# Substitutions in a nanobody against the tcpP carrier domain

The target is the carrier domain of the nonribosomal peptide synthetase tcpP from Claviceps purpurea.

Target sequence: ATADTKLSALMNTMSEALTIPAQMIRPELSFTDVGGNSLLAIKMLSALRQKGLSLSMSSLFLLPTISEISNHIIEFD

Starting nanobody, numbered sequentially along the chain: DVQLVESGGGLVQPGGSLRLSCAASGFTRSIHAMGWFRQAPGKEREFIGSIRVWTGPMFYAVSEKGRFTISRDNSKNTLYLQMNSLRPEDTAVYYCAASANIRAYDNQYWGQGTLVTVSS

Every structure and binding outcome here is a computer prediction rather than a measurement.

1. Q: What does Y105K + D106T do to the binder's CDR3 loop? Y105 rests on target F76, while D106 touches target L55 and hydrogen-bonds to target S56 and S59.

A: It comes out behind the starting design in the prediction, with no reliable pose. Losing the aspartate's hydrogen bonds or the aromatic contact could be responsible.

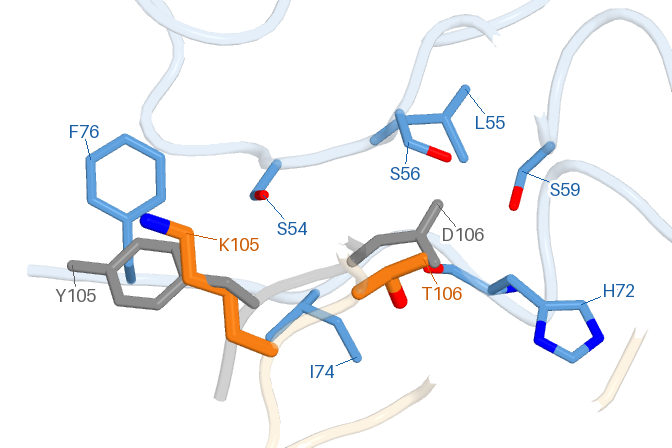
Y105K + D106T overlaid on the starting pose, with old side chains gray, new ones orange and target residues, including S56, S59 and F76, blue. In every panel, a dashed line is a polar contact in that particular model; the text goes by what most predictions agree on, which may be fewer bonds.

2. Q: How does D106N + N107Y fare? In CDR3, D106 bonds to target S56 and S59, while N107 only grazes target S56 and S58.

A: The pair is predicted to be severely damaging, and the binder cannot be placed with confidence. Asparagine lacks aspartate's charge and tyrosine adds bulk, so either might disturb the bonds to these serines.

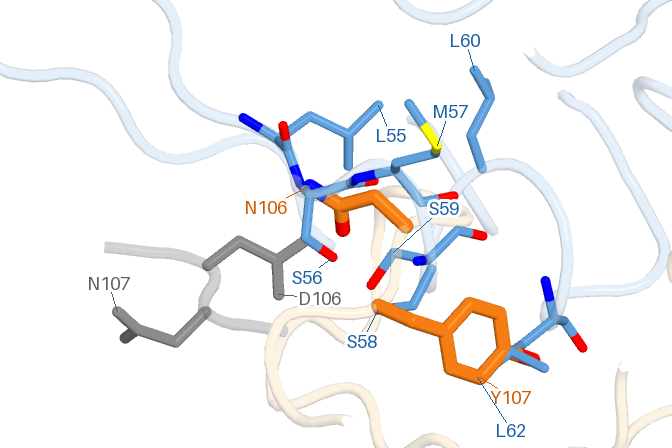
D106N + N107Y overlaid on the starting pose near target S56, S58 and S59.

3. Q: What about F59S + S99F? Binder F59 in CDR2 lies against target S30 and P64, and binder S99 in CDR3 hydrogen-bonds to target S56, S58 and S59.

A: This candidate falls far behind in the prediction and has no dependable pose. Plausibly, it removes a useful ring at one site and crowds a polar spot at the other.

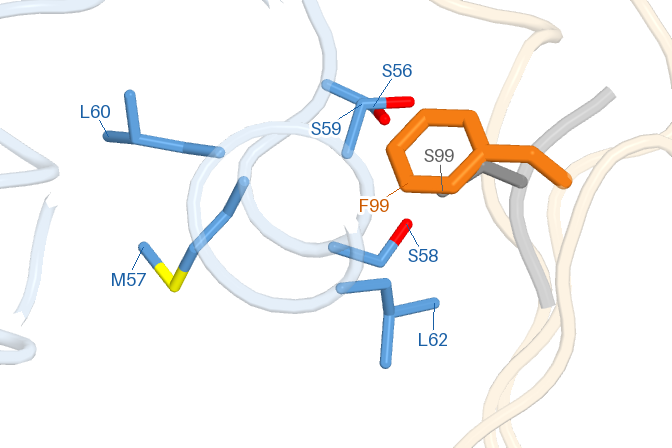
S99F overlaid on the starting pose near target S56, S58, S59 and L62.

4. Q: What follows from S99Y + Y105D? Binder S99 bonds to the target's serine cluster, and binder Y105 contacts target F76.

A: Heavy damage is predicted, and the new contacts are uncertain. Tyrosine may be too large for the serine's place, though the lost ring at 105 could also matter.

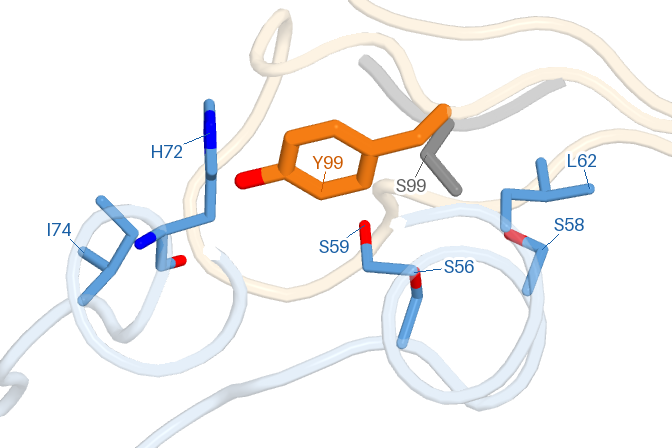
S99Y overlaid on the starting pose beside target S56, S58 and S59.

5. Q: How do the aromatic exchanges F59W + Y105F compare? The binder's original rings meet target S30 and P64, and target F76, respectively.

A: They come out behind in the prediction, without a trustworthy pose. Ring size at 59 or the hydroxyl at 105 may matter, but the pair cannot tell us which.

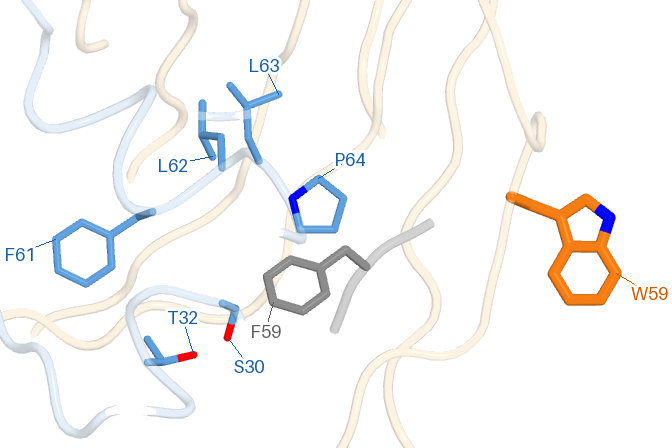
F59W overlaid on the starting pose near target S30 and P64.

6. Q: What happens with S99H + D106S? Both original CDR3 residues hydrogen-bond to target S56 and S59.

A: The change is predicted to be damaging, so the starting design remains the current lead. No clear pose emerges. Both replacements can form hydrogen bonds, suggesting that size, reach or charge matters beyond polarity.

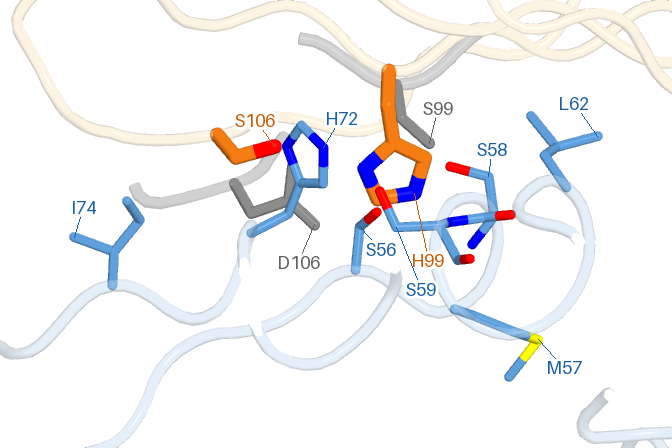
S99H + D106S overlaid on the starting pose around target S56, S59 and H72.

7. Q: Where does N101L + A104G land? In CDR3, N101 sits against target I74, which A104 only brushes.

A: It comes out ahead in the prediction and becomes the current lead. L101 now rests on target H72, binder D106 gains a hydrogen bond to that histidine, and framework F47 reaches target T32. Binder H32 leaves target L63, and binder S99 loses its bonds to target S58 and the S59 backbone. Leucine may suit the histidine ring, or glycine may let the loop settle differently.

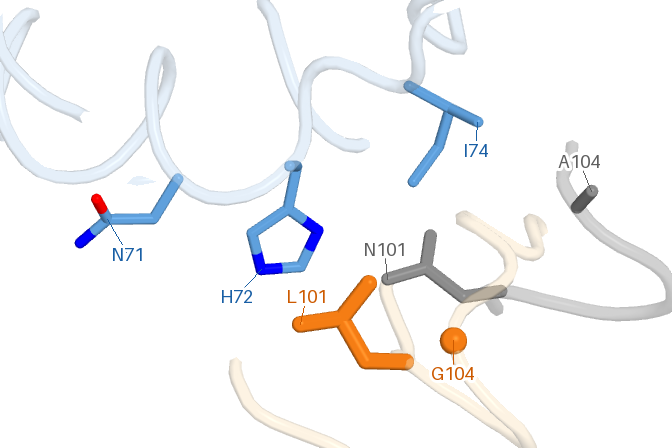
N101L + A104G beside target N71, H72 and I74.

8. Q: What is the effect of S99D + Q108N? In CDR3, S99 bonds to target S59, while Q108 touches target S56 and bonds to the backbone of target S58.

A: The prediction puts it far behind the current lead, with no settled pose. Burying a charge at 99 could be costly, and the shorter amide at 108 might not reach its partner.

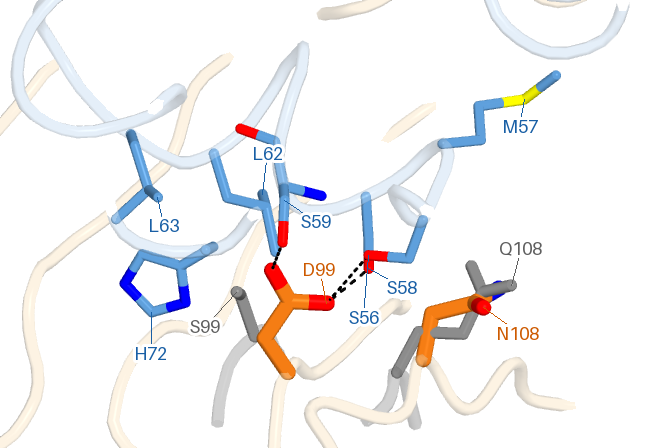
S99D + Q108N near target S56, S58 and S59.

9. Q: How does H32R + M58T perform? H32 in CDR1 hydrogen-bonds to target H72, while M58 in CDR2 has no lasting target contact.

A: The pair is predicted to be advantageous, and both substitutions are carried forward. R32 lies against target H72, and binder T58 makes no consistent contact. These contacts do not explain the gain.

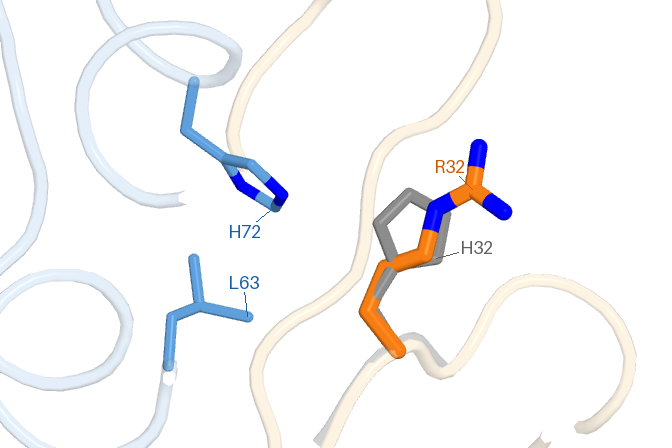
H32R beside target L63 and H72.

10. Q: What does L101K do on its own? This CDR3 leucine leans on target H72.

A: It is predicted to be highly damaging. The binder shifts, and its K101 and R32 form salt bridges with target E68. Meanwhile, binder R45 loses its backbone bond to target S38, and binder F47 and S50 lose packing and a hydrogen bond, respectively, at target L62. The added charge may draw the binder toward E68 at the expense of a better fit.

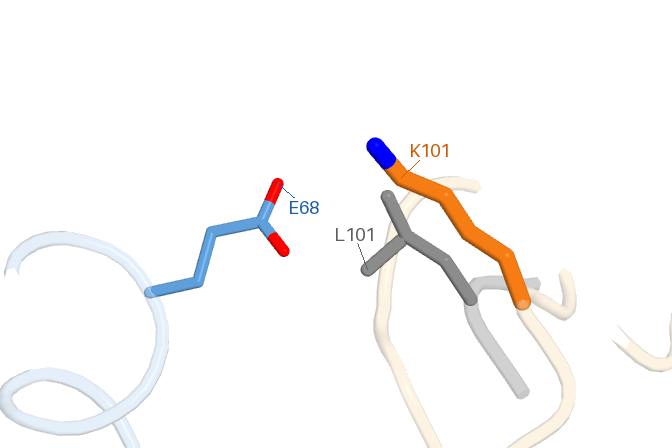
L101K and target E68, with the previous binder overlaid on the new pose.

11. Q: And R32Q on its own? The CDR1 arginine lies against target H72.

A: Glutamine comes out ahead in the prediction and joins the current lead. It only skims target L63 and H72, so the benefit may come from shedding arginine's charge or bulk.

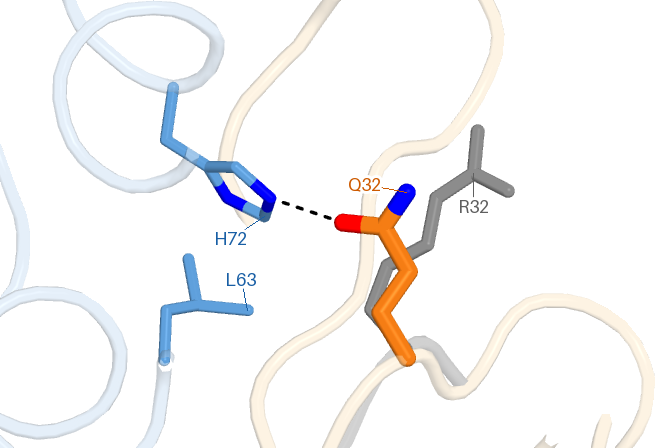
R32Q beside target L63 and H72.

12. Q: What comes of S50W + D106W? S50 in CDR2 touches target L62 and bonds to its backbone, while binder D106 bonds to target S56, S59 and H72.

A: Severe damage is predicted, and no convincing pose is found. Tryptophans probably cannot fit where these short side chains make close polar contacts.

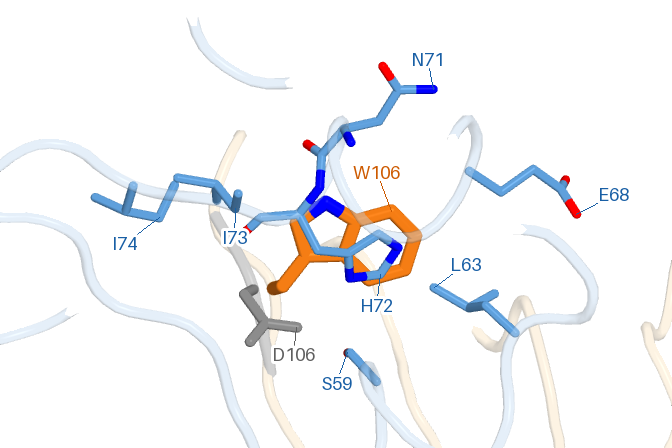
D106W overlaid on the current lead's pose near target S59, L63 and H72.

13. Q: How does D106N fare alone? The binder's aspartate hydrogen-bonds to target S56, S59 and H72, including the S56 backbone.

A: It finishes far behind in the prediction. In a shifted pose, N106 touches target L63 and bonds to target E68 and, through its own backbone, H72. Framework contacts with target L39 and L62 are lost. Since the shape hardly changes, the carboxylate's charge and ability to accept hydrogen bonds probably hold the loop in place.

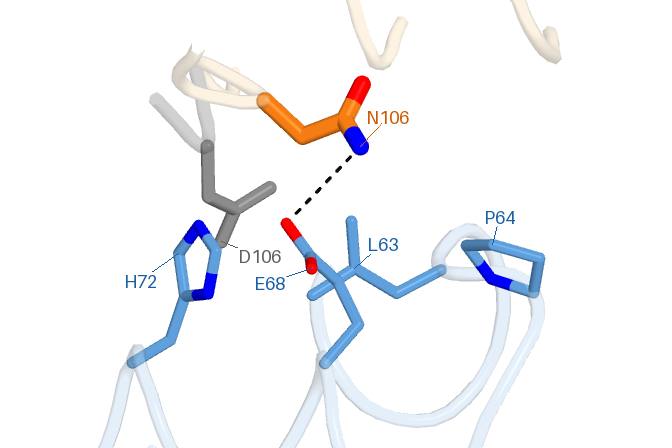
D106N near target L63, E68 and H72, with the previous binder overlaid on the new pose.

14. Q: What about the nonpolar pair S99V + Q108L? Binder S99 bonds to target S59 and touches L62, while binder Q108 meets target S56 and the S58 backbone.

A: This candidate is predicted to be strongly damaging. The pose moves, putting V99 against target M57, S58 and L62 and L108 against target F61, while binder A33, F37 and E44 lose contacts. The new packing apparently cannot replace the hydrogen bonds that helped position CDR3.

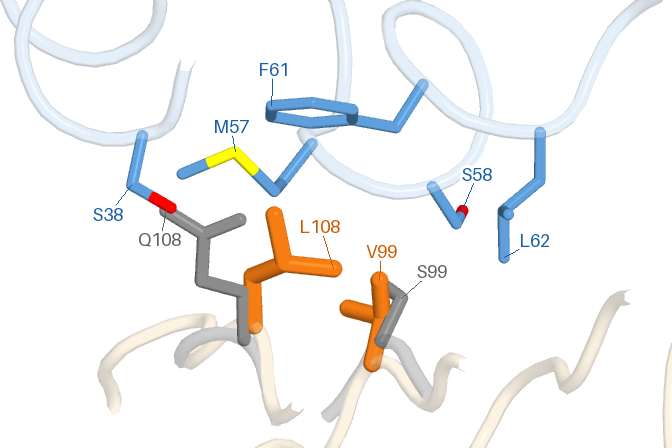
S99V + Q108L near target M57, S58, F61 and L62, with the previous binder overlaid on the new pose.

15. Q: Where does Y105I + D106Y stand? Binder Y105 now rests on target I74, and binder D106 bonds to target S56, S59 and H72.

A: The prediction leaves it far behind. The binder repositions, with Y106 against target L63, P64 and E68 and I105 lacking a stable contact. Losing the aspartate is a likely cause, given D106N, although isoleucine may contribute.

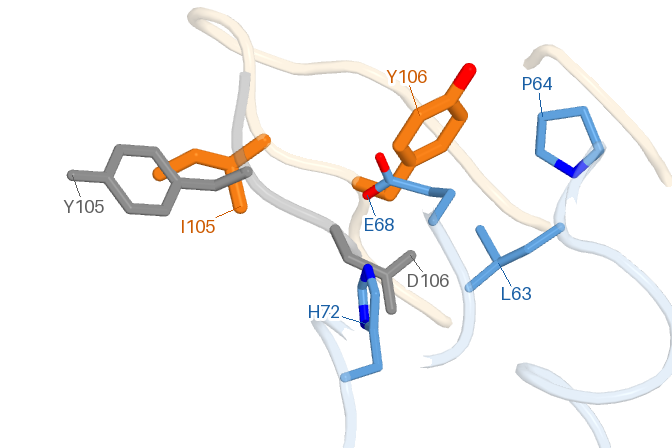
Y105I + D106Y near target L63, P64 and E68, with the previous binder overlaid on the new pose.

16. Q: What results from L101N + Y105F? The original CDR3 residues lie against target H72 and I74, respectively.

A: The pair comes out behind in the prediction. N101 only grazes target N71 and H72, and F105 scarcely reaches target I74, though binder S99 gains contact with target S58. Looser packing probably explains the setback, but neither substitution can be singled out.

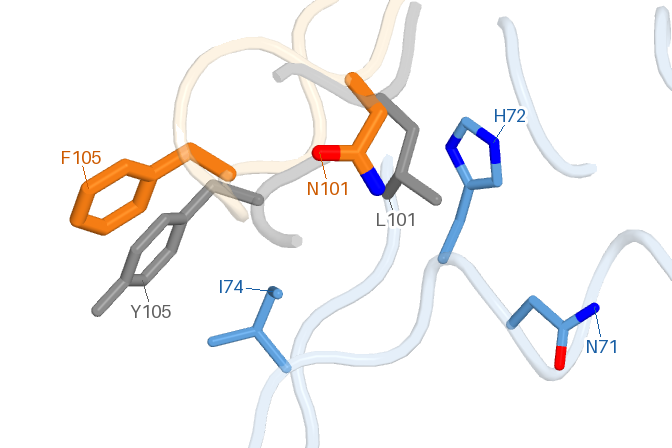
L101N + Y105F beside target N71, H72 and I74.

The best design overall is candidate 11, which carries H32Q + M58T + N101L + A104G. It comes out far ahead of the start in the prediction, with a confidently modelled interface.

Final sequence: DVQLVESGGGLVQPGGSLRLSCAASGFTRSIQAMGWFRQAPGKEREFIGSIRVWTGPTFYAVSEKGRFTISRDNSKNTLYLQMNSLRPEDTAVYYCAASALIRGYDNQYWGQGTLVTVSS

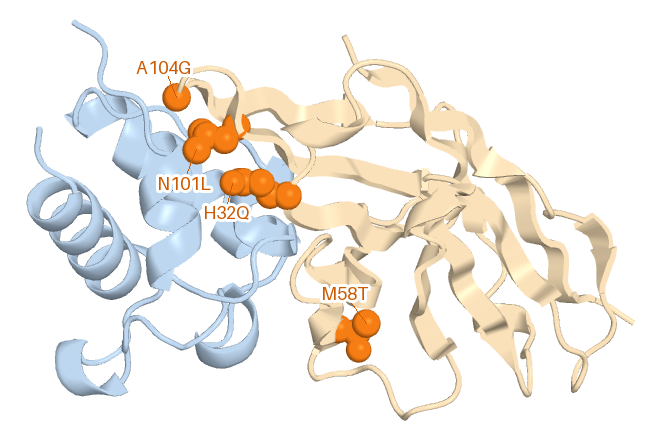
The final complex, with the target pale blue, the binder pale orange and the side chains that differ from the start as orange spheres.

The predictions favor a binder that covers the target's hydrophobic F61 and L62 with framework aromatics F37 and F47, with small A33 and S50 also meeting L62. Nearby, binder F59 lies against target P64, binder R52 forms a salt bridge with target E68, and binder E44 and R45 meet target L39 and S38. These roles rest mainly on the modelled structure, since none of these positions is varied alone.

In CDR3, the clearest preference is aspartate at 106, bonding to target S56, S59 and H72. Paired substitutions also support a small serine at 99, glutamine at 108 and tyrosine at 105. Leucine suits 101, alongside glycine at 104, and glutamine is preferred to arginine at 32 in CDR1. The predictions argue against lysine at 101, neutralizing D106, and replacing the polar residues that face the target's serines with bulky or nonpolar ones.